Engineer: How does a binder grip a site crowded with arginine and lysine, where charged groups that favor water lie beside nonpolar patches? The target is a bacterial DUF4258 domain-containing protein, and its partner is a 93-residue minibinder.

The target sequence is: MKPIKYTRHAKNRMRWHRISEQEIELAVEKPEHIESPVEGRSNAWIKTSDKYLRVTYKEETDALLVITAVKKKKGWR

The starting binder is: GAPPPTPAEEAEDRRIARQFPPDLRDLFRAVSPAQRARVRYLMRLAKREARTPQQRDFVIGAAYDVLLGHDGDVDEDLARRPEFARLARLIRQ

A model of the two together, with the target as the first chain:
Amino acid sequence: MKPIKYTRHAKNRMRWHRISEQEIELAVEKPEHIESPVEGRSNAWIKTSDKYLRVTYKEETDALLVITAVKKKKGWR
Amino acid sequence: GAPPPTPAEEAEDRRIARQFPPDLRDLFRAVSPAQRARVRYLMRLAKREARTPQQRDFVIGAAYDVLLGHDGDVDEDLARRPEFARLARLIRQ
């Protein structure tokens, strides 16, 4: 797996929503669901203890760039 | 055919797009007309109704959800707090 990088925006969203880098890494590495909102972008989803984590990233030549993330009560359905 | 967009509509869409981080900006042009209208509503709502940076981030978070193909959901724990409850209702329409 390519190394994971974060935009400044993504880091701010992770702080705001209390999302750890470990949770991001788990979602990207072992997603329970993946979808593409637009070509070149991926939403990777995992279930946490009480919410669903969605991680939005794009694949770059040398990295996976995390663009944003959120924890939601409603999952990928 | 169809009338071209007005200069005011184009200016508003450019202004809205500039408020997104660069990596999300192209999504605003790529989403469906219905999703784009939803994002405009949410960005206008943030401008009109948010009084603090935290309230603005709360509403703009819903706009990001729409840009990414979802319903415009909000952080439900925050939505229960008094400072966000009214905004949450307005987001849900």

Analyst: All structures and binding outcomes here are computed predictions, not measurements. Each candidate is compared with the baseline, the best design so far.

Engineer: Binder Tyr64, in helix 4, rests against target His9 and Arg13. What does Tyr64Ser do?

Analyst: It is predicted to destabilize the complex and is dropped. No reliable binding arrangement emerges, probably because serine is too small to replace the ring's packing surface.

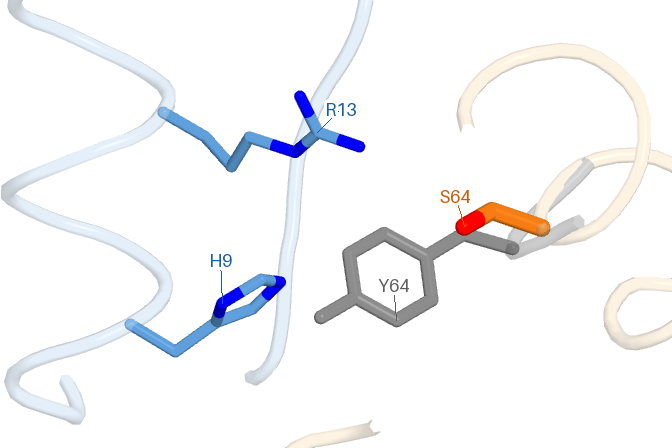
Tyr64Ser with target His9 and Arg13, showing the old side chain in gray, the new in orange and target residues in blue. The close-ups each come from a single predicted structure, whose polar contacts are dashed; the discussion ignores those that don't recur across predictions.

Engineer: Binder loop residue Asp23 forms a salt bridge with target Lys58, touches Ile67 and has a backbone hydrogen bond with Arg41. What about Asp23Asn?

Analyst: It is predicted to be tolerated, with essentially no change, so the baseline stays. Asparagine hydrogen-bonds to target Lys58 and still touches Ile67, suggesting that the charge is dispensable here.

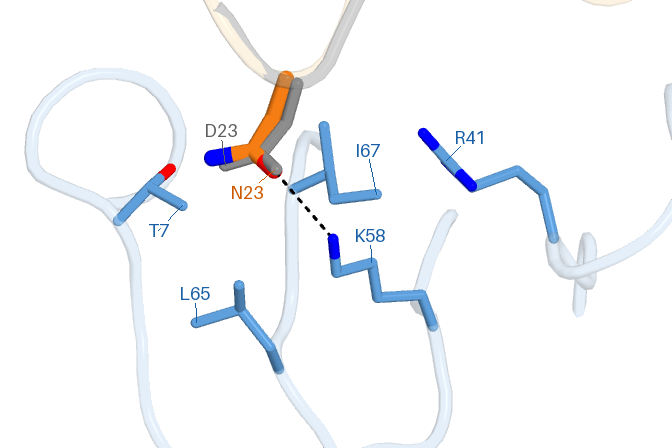
Asp23Asn with target Thr7, Arg41, Lys58, Leu65 and Ile67.

Engineer: In binder helix 2, Asp26 pairs with target Arg41, and Leu27 contacts target Val38. How does Asp26Trp/Leu27Met fare?

Analyst: The pair is predicted to be damaging and is discarded. The binder has no dependable placement. Losing the salt bridge may matter, but neither substitution is isolated.

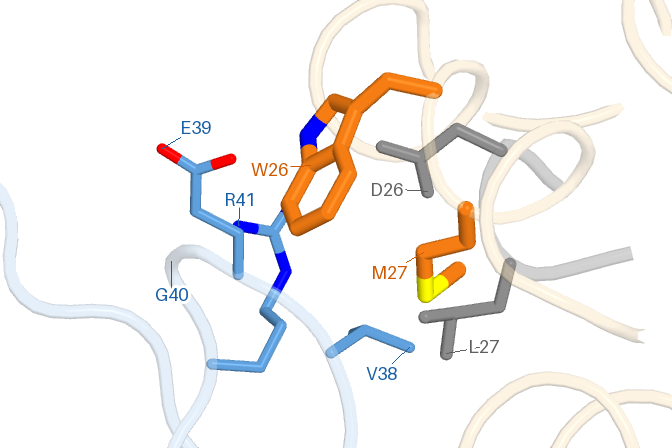
Asp26Trp/Leu27Met with target Val38, Glu39 and Arg41.

Engineer: Pro21Leu/Asp23Ile changes the binder loop, where proline touches target His9 and aspartate meets target Arg41, Lys58 and Ile67. What happens?

Analyst: Destabilization is predicted, so the starting design remains. No convincing docking appears. Losing proline's rigidity or the polar partner for target Lys58 could be responsible.

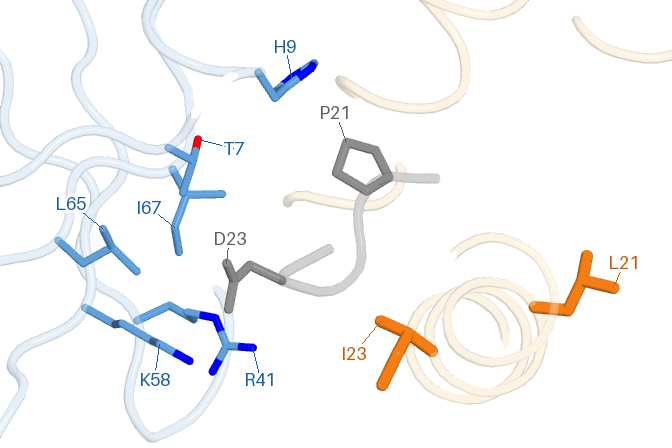
Pro21Leu/Asp23Ile laid onto the earlier pose, with target His9, Arg41, Lys58 and Ile67.

Engineer: Binder loop residue His70 hydrogen-bonds to target Glu35 and lies against Trp45 and Arg54. And His70Arg?

Analyst: It is predicted to be advantageous and becomes the baseline. The arginine hydrogen-bonds to target Thr56 and lies along Arg54 despite their like charges. The binder shifts, its Asp23 moving from target Ile67 to Leu65 and its Asp57 bonding to target His9. The benefit may come from this wider rearrangement.

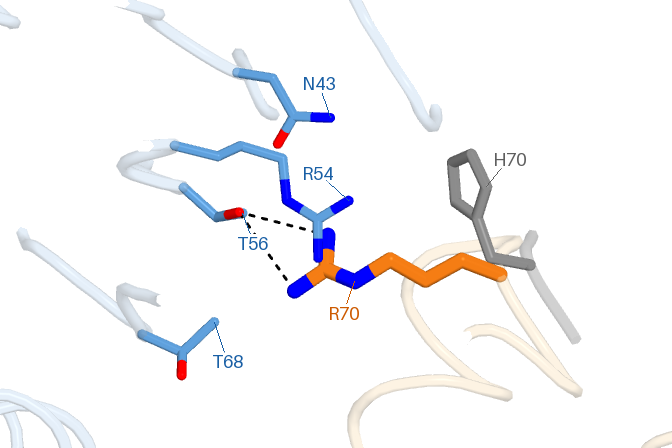
His70Arg with target Asn43, Arg54 and Thr56, the old binder laid onto the new pose.

Engineer: Binder Phe58, in helix 4, only grazes target Arg13 and Trp16. What comes of Phe58Tyr?

Analyst: This candidate is predicted to be damaging and is set aside. Tyrosine finds no lasting contact, and the binder moves, breaking its Asp57 hydrogen bonds to target His9 and Arg13. That movement may explain the cost.

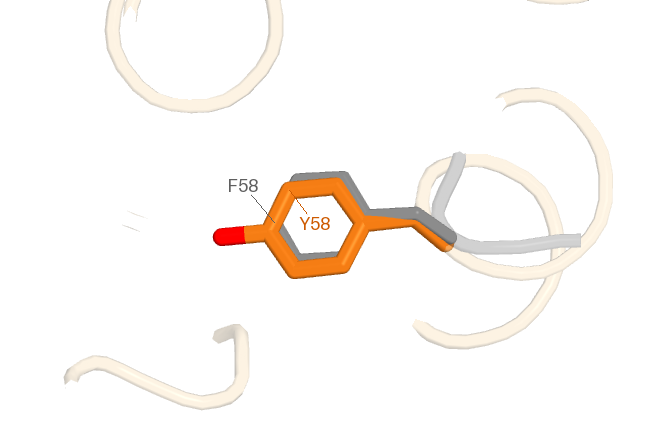
Phe58Tyr, the old binder laid onto the new pose, with no target residue close enough to draw.

Engineer: Binder loop residue Val74 brushes target Lys72, while Leu78, in binder helix 5, rests on target Trp16 and His17. What about Val74Glu/Leu78Asp?

Analyst: Together they are predicted to destabilize the complex, and the baseline holds. The glutamate only skims target Lys72. The aspartate pairs with target Arg13, which loses its bonds to binder Asp57. The new bridge plausibly fails to repay the lost packing.

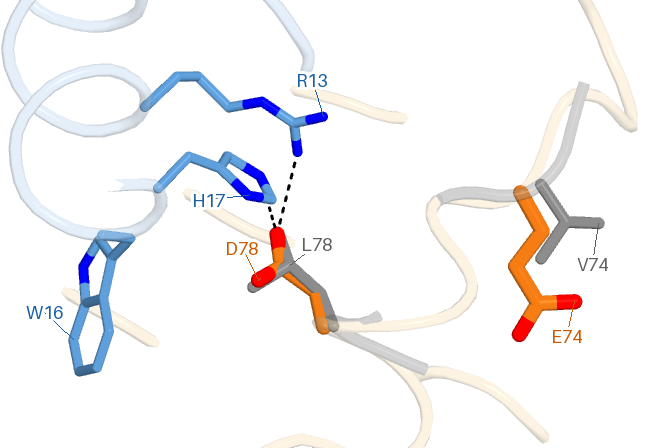
Val74Glu/Leu78Asp with target Arg13, Trp16 and His17.

Engineer: Binder loop residue Leu24 sits against target Ile67. How does Leu24Asp do?

Analyst: It is predicted to be severely damaging, so leucine stays. No trustworthy complex forms in the model. A carboxylate beside isoleucine would probably shed water without gaining a polar partner.

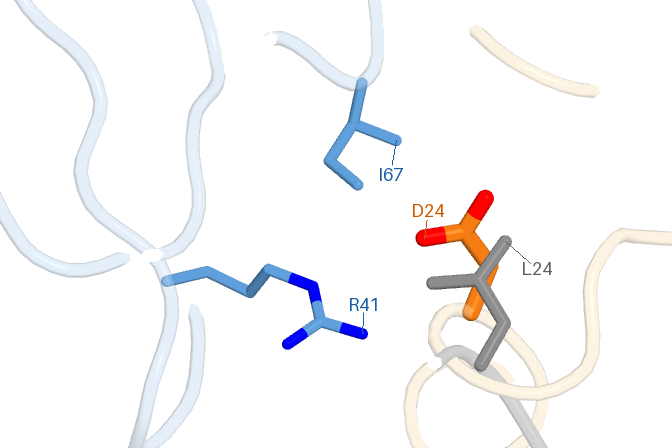
Leu24Asp with target Arg41 and Ile67.

Engineer: Phe58Tyr/Val74Glu alters two light contacts, the binder's phenylalanine near target Arg13 and Trp16 and its valine near target Lys72. What is the result?

Analyst: The combination is predicted to stabilize the complex, and both substitutions carry forward. Tyrosine settles against target Trp16, while glutamate bridges target Arg54 and Lys72. Since Phe58Tyr alone is unfavorable on the same baseline, the glutamate makes the difference, probably through charge pairing. Whether it would help without the tyrosine is unknown.

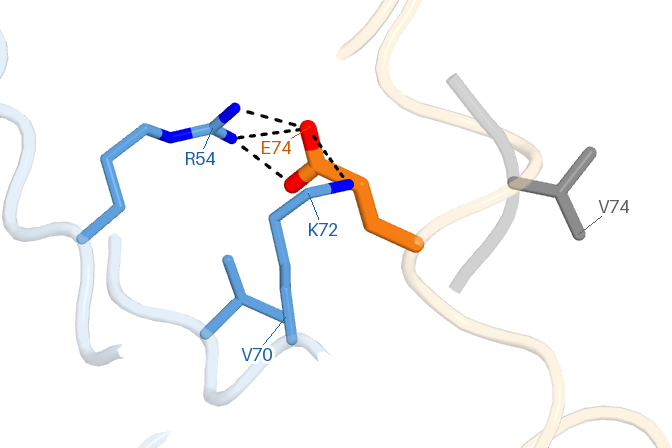
Val74Glu with target Arg54, Val70 and Lys72.

Engineer: Binder Gly61, in helix 4, scarcely reaches target His9 and Arg13. What does Gly61Thr do?

Analyst: Strong destabilization is predicted, and glycine is retained. Threonine presses on target Arg13, while binder Glu74, Asp75 and Leu78 lose contacts with target Arg54, Arg13 and His17, respectively. Added bulk seems to disturb the surrounding fit.

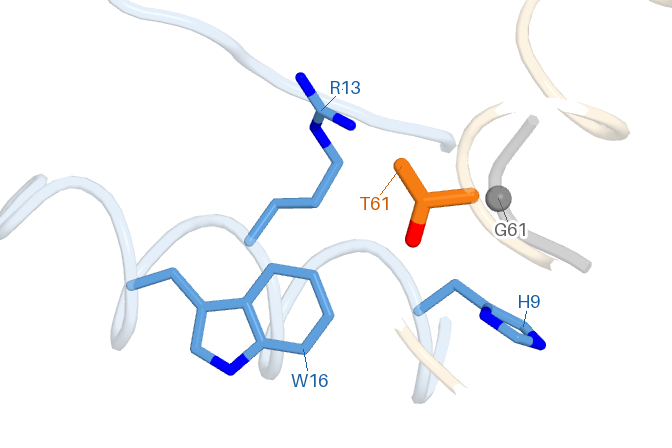
Gly61Thr with target His9, Arg13 and Trp16.

Engineer: And Leu78Asp alone, replacing the binder leucine that covers target Trp16 and His17?

Analyst: It is predicted to be highly damaging and is rejected. The binder shifts, leaving the aspartate just brushing target Lys51, and binder Tyr58 comes off target Trp16. Both candidates with aspartate here suggest that these rings need a nonpolar partner.

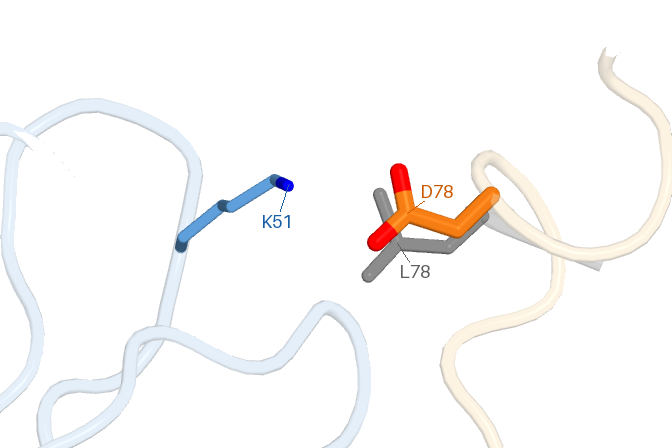
Leu78Asp with target Lys51, the old binder laid onto the new pose.

Engineer: Binder Asp65, in helix 4, has no persistent target contact in this baseline. What about Asp65Glu?

Analyst: That is predicted to destabilize the complex, so aspartate remains. The longer side chain reaches target Arg54, but binder Glu74 loses its bridge to that residue. The two acids may compete for one partner.

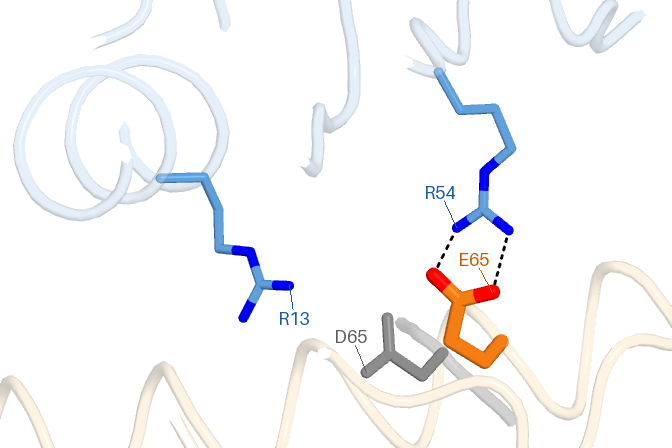
Asp65Glu with target Arg13 and Arg54.

Engineer: Binder Leu68, also in helix 4, leans on target Thr56. How does Leu68Arg fare?

Analyst: The prediction is heavily damaging, and the baseline is unchanged. The binder finds no credible position. Arginine probably spoils a snug contact while bringing positive charge to an already basic surface.

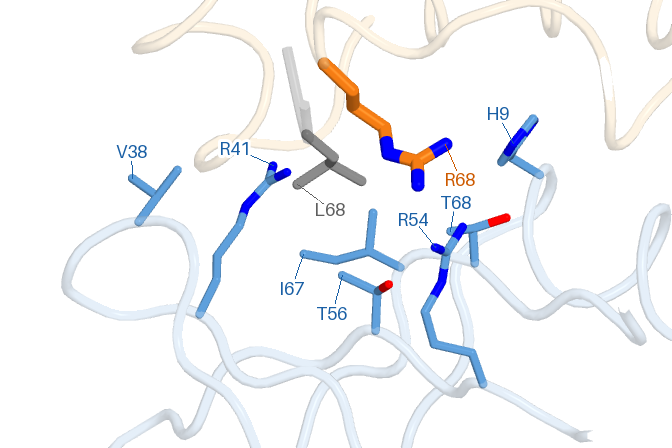
Leu68Arg with target Arg41, Arg54, Thr56 and Ile67.

Engineer: Neither binder Phe20, in a loop, nor Ala88, in binder helix 6, steadily touches the target. What of Phe20Leu/Ala88Phe?

Analyst: This pair is predicted to be advantageous and joins the baseline. Neither new residue makes a lasting target contact, so the contacts do not explain it. Altered packing within the binder is possible, but neither substitution can be credited separately.

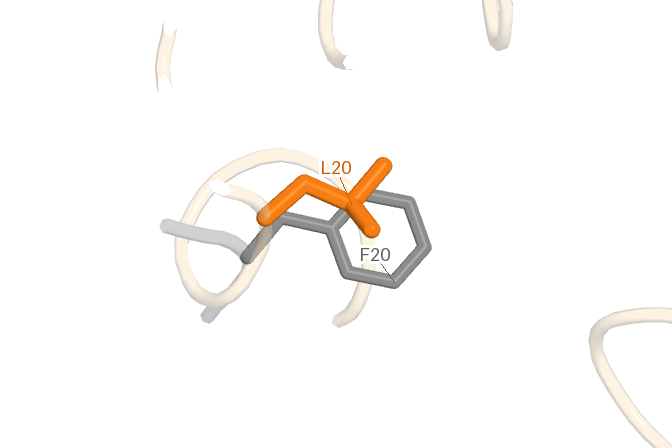
Phe20Leu, with no target residue close enough to draw.

Engineer: Binder Asp57, in helix 4, now bridges to target Arg8 and hydrogen-bonds to Asn12. What does Asp57Leu bring?

Analyst: It is predicted to stabilize the complex and is adopted. Leucine lightly touches target Asn12, Arg13 and Trp16, and binder Gln54 gains a hydrogen bond to that tryptophan. Leucine may suit the ring's surroundings, or support the helix better than aspartate.

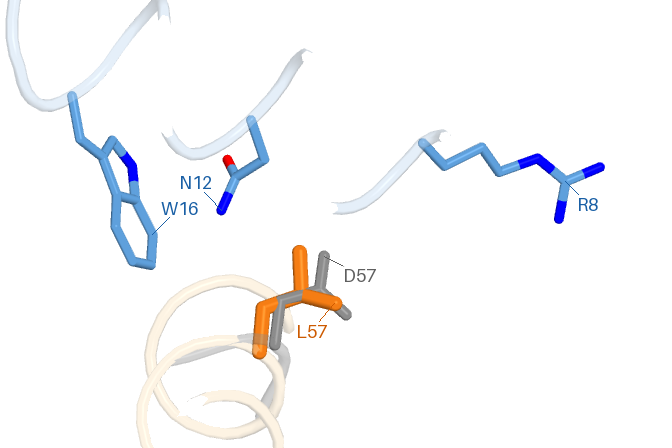
Asp57Leu with target Arg8, Asn12 and Trp16.

Engineer: Binder Asp26 still forms its salt bridge from helix 2 to target Arg41. And Asp26Asn?

Analyst: It is predicted to destabilize the complex greatly, so it is dropped. Asparagine holds no steady contact, and binder Asp23 leaves target Leu65. Because the two side chains are similar in size, the missing charge is the likely cause.

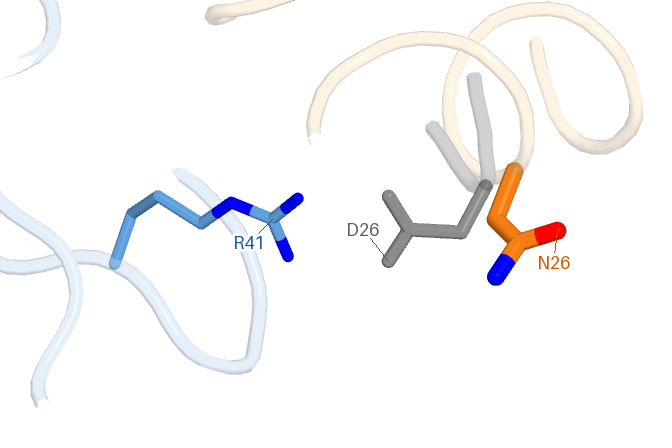
Asp26Asn with target Arg41.

Engineer: In binder helix 4, Leu57 skims target Asn12, Arg13 and Trp16, and binder Leu68 meets target Thr56. What about Leu57Ser/Leu68Val?

Analyst: The candidate is predicted to be very damaging, and both leucines stay. Serine contacts target Trp16 and valine still meets Thr56, but binder Gln54 loses its hydrogen bond. Both replacements are smaller and less favorable in helices, which may matter, though their effects cannot be separated.

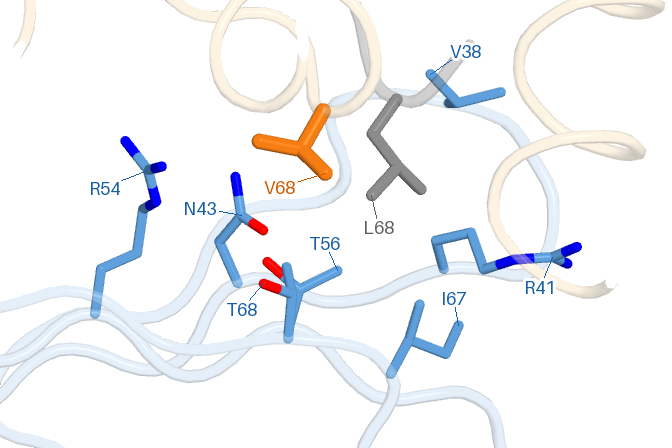
Leu68Val with target Asn43, Arg54, Thr56 and Ile67.

Engineer: Binder Asp23 touches target Leu65 and has a backbone bond with Arg41, while binder Tyr58 lies on target Trp16. How does Asp23Trp/Tyr58Trp do?

Analyst: A large destabilization is predicted, and neither is kept. Binder Trp23 retains the backbone bond and meets target Thr7 and Ile67, while binder Trp58 contacts target Trp16. However, binder Leu27 and Leu68 come away from target Val38 and Thr56, so the larger rings may displace existing packing.

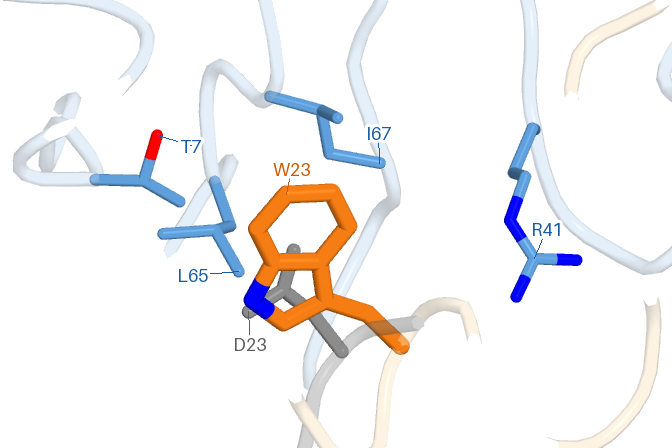
Asp23Trp with target Thr7, Arg41, Leu65 and Ile67.

Engineer: Which design is best overall?

Analyst: The one carrying Phe20Leu/Asp57Leu/Phe58Tyr/His70Arg/Val74Glu/Ala88Phe. Together these are predicted to stabilize the complex greatly relative to the start, with a confidently modelled interface.

Its sequence is: GAPPPTPAEEAEDRRIARQLPPDLRDLFRAVSPAQRARVRYLMRLAKREARTPQQRLYVIGAAYDVLLGRDGDEDEDLARRPEFARLFRLIRQ

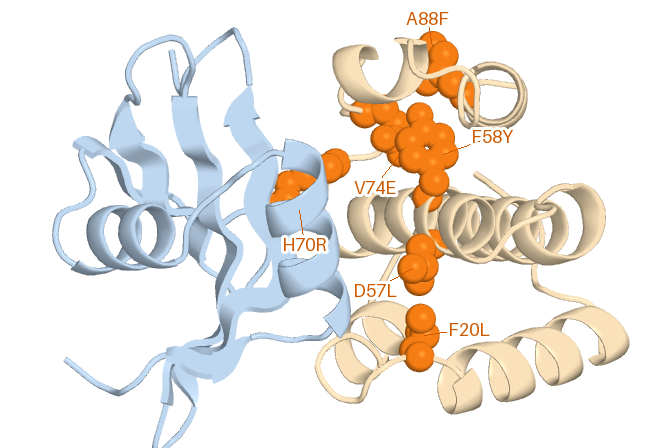
The final complex, with the target pale blue, the binder pale orange and side chains that differ from the start as orange spheres.

Engineer: What does this target want from a binder?

Analyst: The predictions favor nonpolar packing with precisely placed acids. Target Trp16 is a hub, surrounded by binder Gln54, Tyr58, Leu78 and Phe84, with leucine preferred nearby at binder position 57. Elsewhere on the binder, they favor aromatic Tyr64 against target His9, Leu68 against target Thr56, leucine at position 24 and tiny glycine at 61.

Binder Asp26 appears to need its charge for target Arg41, and arginine is preferred over histidine at binder position 70. Acids also suit the binder loop facing target Arg54 and Lys72. Binder Glu74 helps alongside Tyr58, although binder Asp73 holds those bridges in the final model.

The predictions argue against putting charge in place of the binder leucines at 24, 68 and 78, shrinking its packing residues, or adding bulk that displaces neighboring contacts. Even on this basic surface, an extra salt bridge is not expected to help automatically, because it can cost another bridge or a packed side chain.